# Mutating a minibinder against lipoprotein signal peptidase

The target is lipoprotein signal peptidase from Spongiibacteraceae.

Target sequence: MGVMSLVNDDKKVVEAEIRRWLEQVVVDLGLCPFAAKPLQDERVSIDVSLAQNPEDLASDLHLALCRLEETPVATLETSLLVVPNMLGDFYDYNDFLDIADAILLEGDWEGEIQIASFHPQYQFAGTNKNDAENFTNRAPYPIFHLLREASLEAVLAAYPNPDAIPERNIELFQGMDKAAIKALFPYCFR

Starting binder: GISISHLQWALYQYRSNRGRFLRYLKRGLDEGISEEEVREVLRKLGYSEEEIEDIFEEIKIRFN

A model of the two together, with the target as the first chain:
Amino acid sequence: MGVMSLVNDDKKVVEAEIRRWLEQVVVDLGLCPFAAKPLQDERVSIDVSLAQNPEDLASDLHLALCRLEETPVATLETSLLVVPNMLGDFYDYNDFLDIADAILLEGDWEGEIQIASFHPQYQFAGTNKNDAENFTNRAPYPIFHLLREASLEAVLAAYPNPDAIPERNIELFQGMDKAAIKALFPYCFR
Amino acid sequence: GISISHLQWALYQYRSNRGRFLRYLKRGLDEGISEEEVREVLRKLGYSEEEIEDIFEEIKIRFN
């Protein structure tokens, strides 16, 4: 049991935390109409990056994008690149999203794959830190969510009122008391 | 091409990063969503008429 074994155990712990968040927050609260079926069908990859610098993270992101491109949607619908060891500061995370978009452009993935964002301290412009809408994008770790644009278009086309999804999610969190929010998002209150 | 609903979802999600927001809005215009349709999306997202005009002016400056 060397250092490599401990690294794998750390990835398993992080992956388990993300699966709990996907089930208890994303799916059970209905925040993303896209998520439940791929999760049930085991077509979601949770890729934990142990990167501690931007160059290694960019490399891990590039590899995750290649895997998504090369793998049929029937096998791999979407991927979550989870980043437990860097980008803890939301502004650093937000700055890296510009690098992530540049990687998409350079690899000719624009139009095919887009990157959605989650962060423990996620904050939309013009909001206060703990405003209800910010919780729609909070997760236990920084995440780069790699979405197939065709899959997103299909879900939005089939959904009865997709334009109302953000407002519905905000109202859900506005209706929760503080204890319920803390139970779902303990990492936001530490 | 992206749909109006896809554009609305994306612009809502990208409000934390102005550069991503503007780039995706410009992509919607380039893929055939009309300027008036984009303005309506922005109104639904809560932008004032002044803010919408500022956004379109910023698009012209950035992507001309």

All structures here are predicted, and the changes in binding come from a computer model's assessment of them, not from measurement.

Step 1. S16D changes a binder loop serine that lies against the target's Tyr122, hydrogen-bonding to it and, through its backbone, to Asn94. Predicted affinity decreases, so the starting binder remains the working design. Asp16 keeps those contacts and adds target Phe124, but binder Lys44 loses its salt bridge to target Asp163. Extra negative charge may suit this acidic site poorly.

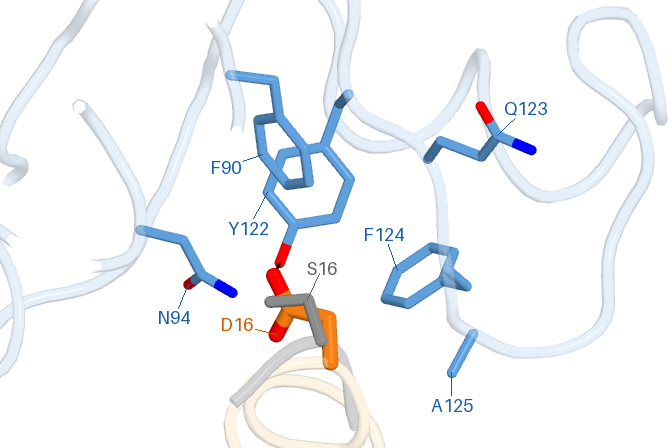
S16D beside target Asn94, Tyr122 and Phe124, with the old side chain gray, the new one orange and target residues blue. Here and below, any dashes link polar atoms that lie close in one sampled model; the text counts only contacts that most of the models share.

Step 2. W9L replaces a tryptophan in the binder's first helix that rests on target Leu152. The mutation is computed to be favorable and joins the working design. Leu9 settles against target Leu156 and Pro166, a nonpolar patch that the smaller side chain probably fits better. Binder Tyr12 also gains a hydrogen bond to target Glu133, while binder Tyr14 loses one to target Gln114.

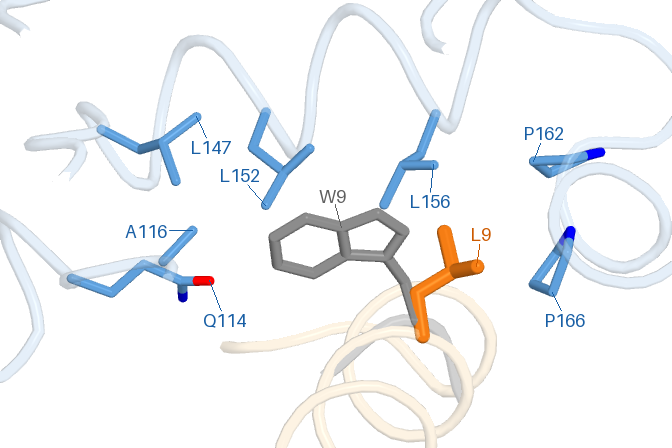
W9L among target Leu152, Leu156, Pro162 and Pro166.

Step 3. L9I and R20K come together. Binder Leu9 touches target Leu156 and Pro166, while Arg20, in the binder's second helix, contacts the target's Leu97, pairs with its Asp101 and hydrogen-bonds to its Ile115 backbone. Predicted affinity decreases sharply, and neither mutation is kept. Ile9 loses Pro166, and Lys20 holds only Asp101. Both swaps look conservative, yet both shed contacts, and either could be responsible.

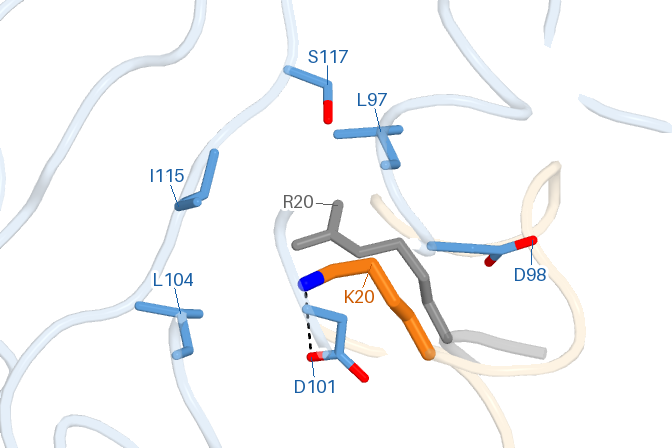
R20K near target Leu97, Asp101 and Ile115.

Step 4. Y24D replaces a tyrosine in the binder's second helix that hydrogen-bonds to target Gln114. This is computed to be strongly unfavorable, and tyrosine stays. The variant cannot be placed reliably on the target, so its contacts are unknown. Losing a large ring and bringing negative charge near target Glu149 are both plausible costs.

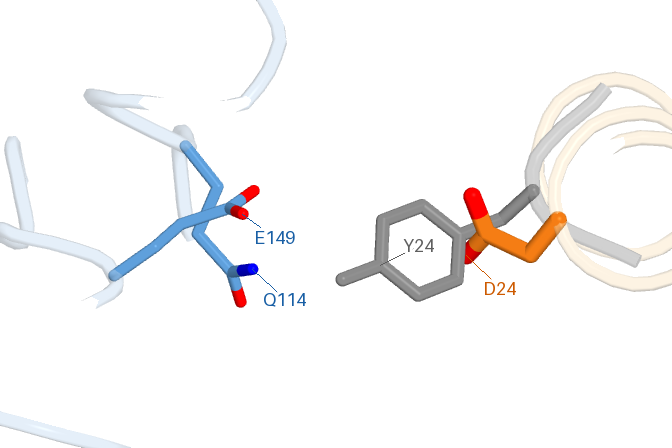
Y24D laid onto the earlier design's pose, beside target Gln114 and Glu149.

Step 5. H6L alters a histidine in the binder's first helix that hydrogen-bonds to the target's Gln114 and Glu153 and sits against its Glu149, Leu152, Glu153 and Leu156. Predicted affinity increases, and Leu6 is carried forward. Leucine preserves the packing without the hydrogen bonds, and binder Ser5 also loses its bond to target Asp163. Covering the target's leucines and the carbon stems of its glutamates seems to matter more here.

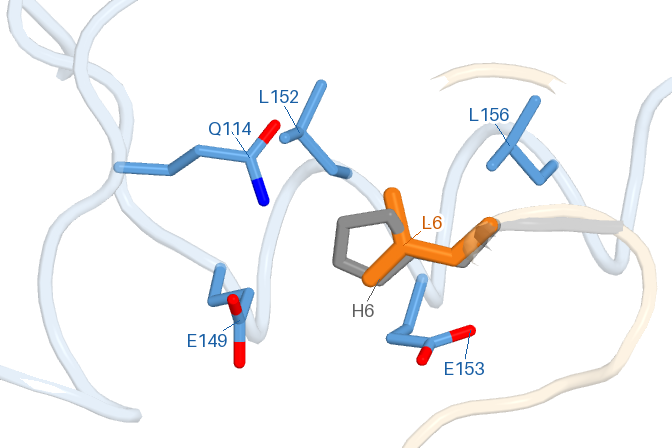
H6L among target Glu149, Leu152, Glu153 and Leu156.

Step 6. Q8F and Y24F introduce two phenylalanines. Gln8, in the binder's first helix, leans on target Asp163, and binder Tyr24 now hydrogen-bonds to target Gln114 and Glu149. The pair is computed to be favorable, and both enter the working design. Phe8 reaches target Pro166 as well as Asp163, while Phe24 only grazes the tyrosine's partners. A ring against proline could explain the gain, though neither mutation is tested alone.

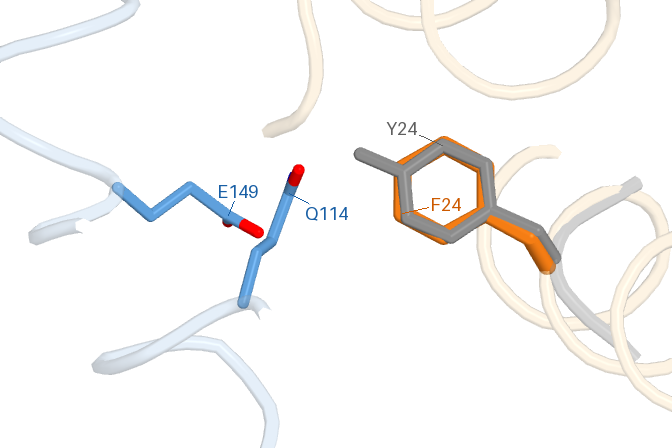
Y24F next to target Gln114 and Glu149.

Step 7. S5A removes the hydroxyl from a serine in the binder's first helix that just brushes target Leu156, Pro162 and Asp163. Predicted affinity is essentially unchanged, so Ser5 remains. Ala5 makes closer contact with Leu156 and Pro162, but a methyl group may bury too little surface to matter.

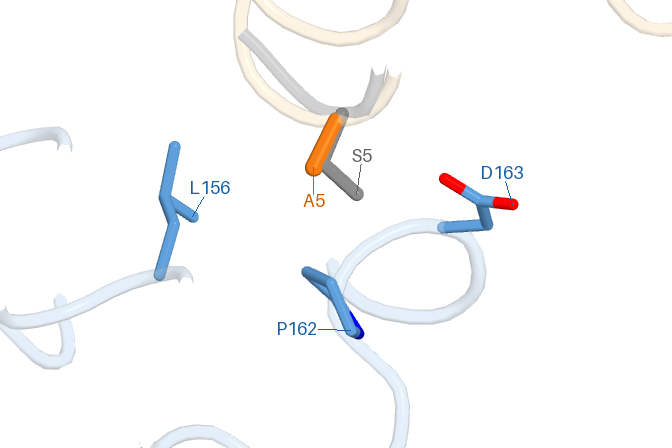
S5A with target Leu156, Pro162 and Asp163.

Step 8. L6Y puts a ring where binder Leu6 meets target Glu149, Glu153 and Leu156. The mutation is computed to be about neutral, and leucine stays. Tyr6 hydrogen-bonds to target Gln114 and Glu149 and trades contact with Leu156 for Leu152, while binder Tyr14 regains its bond to Gln114. The added bonds may only repay the cost of stripping water from these polar groups.

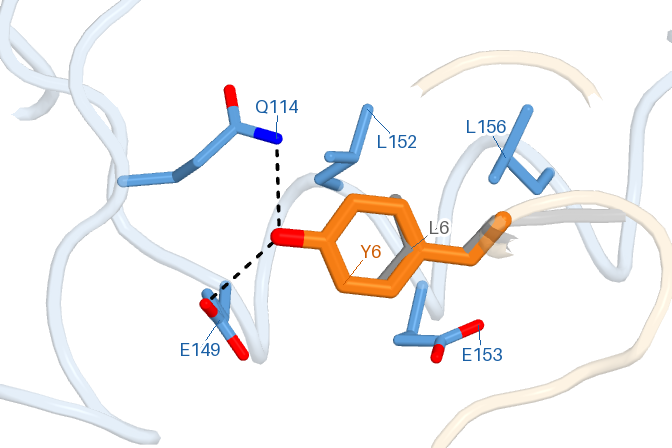
L6Y among target Gln114, Glu149, Leu152 and Glu153.

Step 9. Y14I and R15M change neighbors at the end of the binder's first helix. Tyr14 lightly touches target Gln114 and Ile115, while Arg15 lies on target Phe124 and forms a salt bridge with Glu133. Predicted affinity decreases greatly, and both are discarded. No dependable bound structure emerges. Losing the salt bridge, the ring or both may be the cause.

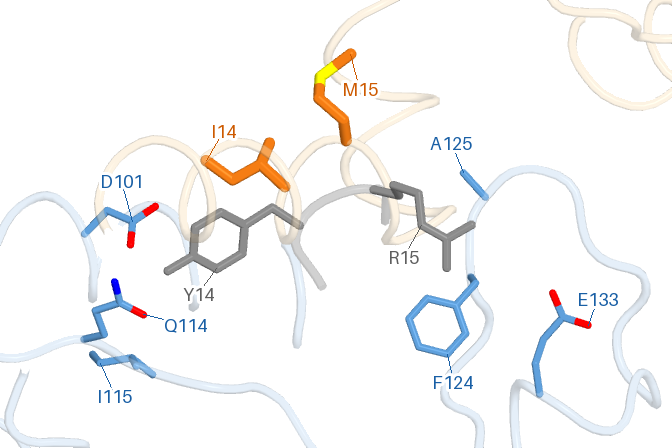
Y14I and R15M with target Gln114, Ile115, Phe124 and Glu133.

Step 10. F24I is paired with K44F. Binder Phe24 skims target Gln114 and Glu149, and Lys44, in the binder's third helix, forms a salt bridge with target Asp163. The combination is computed to be unfavorable and is dropped. Ile24 scarcely reaches Gln114, and Phe44 touches Asp163 without balancing its charge. Binder Ser5 and Phe8 gain contact with target Pro162, but binder Leu9 loses target Pro166. Either the missing charge pair or the missing ring at position 24 could account for the result.

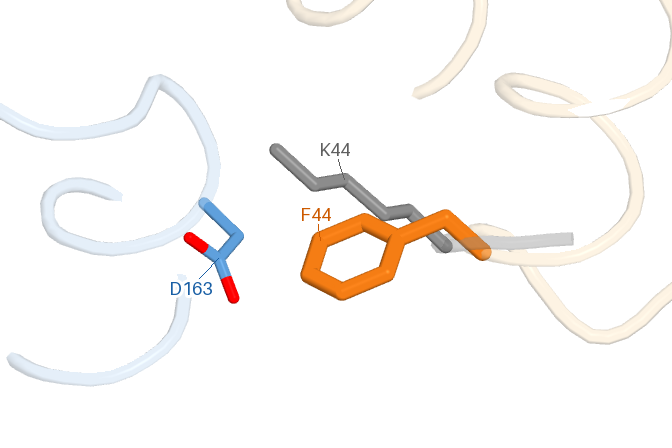
K44F beside target Asp163.

Step 11. L6K places a positive charge where binder Leu6 contacts target Glu149, Glu153 and Leu156. Predicted affinity decreases, leaving leucine in place. Lys6 forms salt bridges with both glutamates and touches target Leu152 and Leu156, so the contacts alone do not explain the loss. Partly burying a charge may cost more than the bridges return.

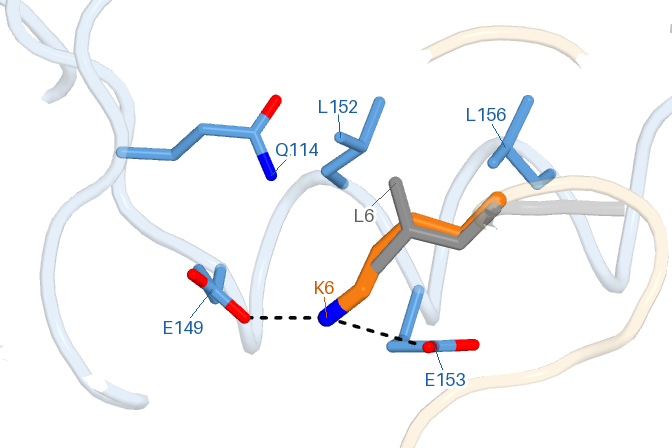
L6K among target Glu149, Leu152, Glu153 and Leu156.

Step 12. S5A and L9D both fall in the binder's first helix. Ser5 sits at the fringe of target Leu156, Pro162 and Asp163, while Leu9 now nestles against target Leu156, Pro162 and Pro166. Together they are computed to be unfavorable, and neither is retained. Ala5 makes only faint contact, Asp9 loses both prolines, and binder Lys44 loses its salt bridge. Since S5A alone is neutral, the likely cause is aspartate's charge on a nonpolar patch.

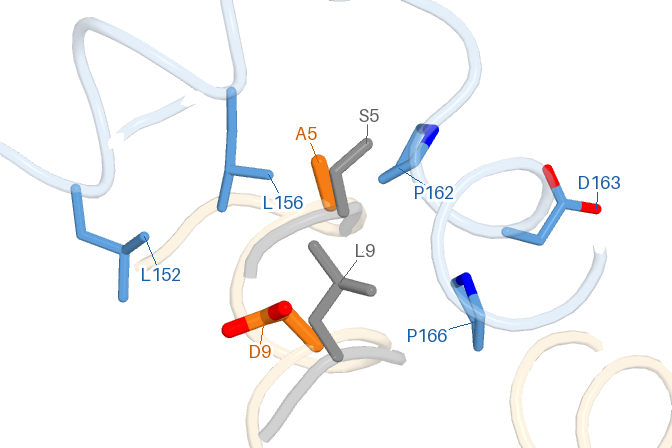
S5A and L9D near target Leu156, Pro162, Asp163 and Pro166.

Step 13. Y14V shrinks binder Tyr14, which has only glancing contact with target Gln114 and Ile115. Predicted affinity decreases, so the working design keeps tyrosine. Val14 finds no lasting partner. Binder Phe24 gains contact with target Gln114, but the binder's Leu6, Ser16 and Asn17 all lose interactions. The ring may support the surrounding interface, and valine is also generally less suited to a helix.

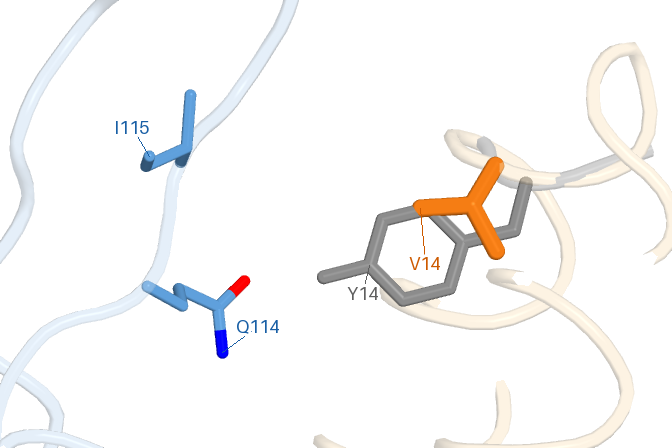
Y14V next to target Gln114 and Ile115.

Step 14. N17Y replaces a binder loop asparagine that hydrogen-bonds to target Asp98 and to both the backbone and side chain of target Asn94. The mutation is computed to be unfavorable and is set aside. Tyr17 lies against both residues but bonds only to Asp98. Among other shifts, binder Arg15 gains a backbone bond to target Ala125, and binder Gln13 loses its bond to target Asn137. The compact amide probably fits this polar spot better.

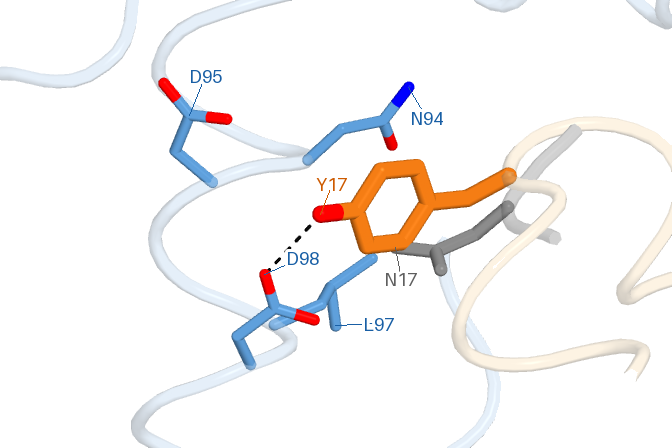
N17Y with target Asn94 and Asp98.

Step 15. F24G removes the side chain of binder Phe24, which hardly contacts target Gln114 and Glu149. Predicted affinity decreases steeply, and phenylalanine stays. The modelled complex is too uncertain to read contacts from. Glycine may loosen the helix, and the aspartate result also suggests that the ring helps hold the binder's shape.

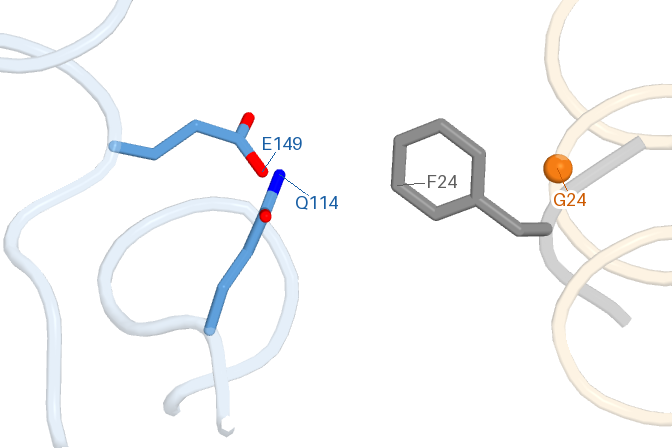
F24G laid onto the earlier design's pose, beside target Gln114 and Glu149.

Step 16. R20H changes binder Arg20, which spans the target's Leu97, Asp101 and Ile115 backbone. It is computed to be unfavorable, and arginine is retained. His20 touches only Asp101, with a hydrogen bond in place of the salt bridge. Binder Ser16 gains a bond to the target's Gln123 backbone, but it and binder Asn17 lose other contacts. Histidine likely lacks the reach and steady charge to do arginine's several jobs.

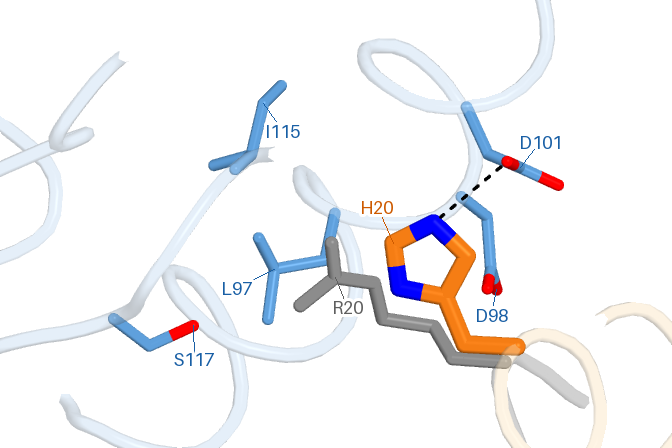
R20H near target Leu97, Asp101 and Ile115.

The best design carries H6L, Q8F, W9L and Y24F. Its predicted affinity is far higher than the starting binder's, and its interface is modelled with confidence.

Final binder: GISISLLFLALYQYRSNRGRFLRFLKRGLDEGISEEEVREVLRKLGYSEEEIEDIFEEIKIRFN

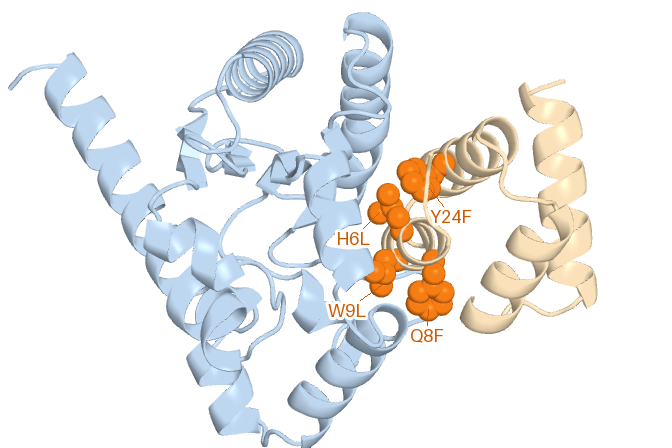
The final complex, with the target pale blue, the binder pale orange and side chains that differ from the start as orange spheres.

Against this target, the predictions favor a nonpolar face on the binder's first helix. Leu6, Phe8 and Leu9 together cover the target's Leu156, Pro162 and Pro166. Position 6 accepts leucine or tyrosine over histidine or lysine, and position 9 prefers leucine to tryptophan.

Around that face, they favor positive side chains opposite the target's acids: Arg15 with Glu133, Arg20 with Asp101, Arg23 with Asp98 and Asp101, Arg27 with Glu149, and Lys44 with Asp163. Of these binder residues, only Arg20 is tested alone. The binder's loop does best with small, neutral hydrogen-bonding residues, Ser16 and Asn17, against target Tyr122 and Asn94. Binder Ser3, Tyr12 and Gln13 add further hydrogen bonds but are never varied.

The predictions also favor keeping aromatic rings at binder positions 14 and 24, however little they touch the target. They argue against aspartate at 9, 16 or 24, against shortening Arg20, and against assuming that an extra hydrogen bond or salt bridge will improve on a well-fitted nonpolar side chain.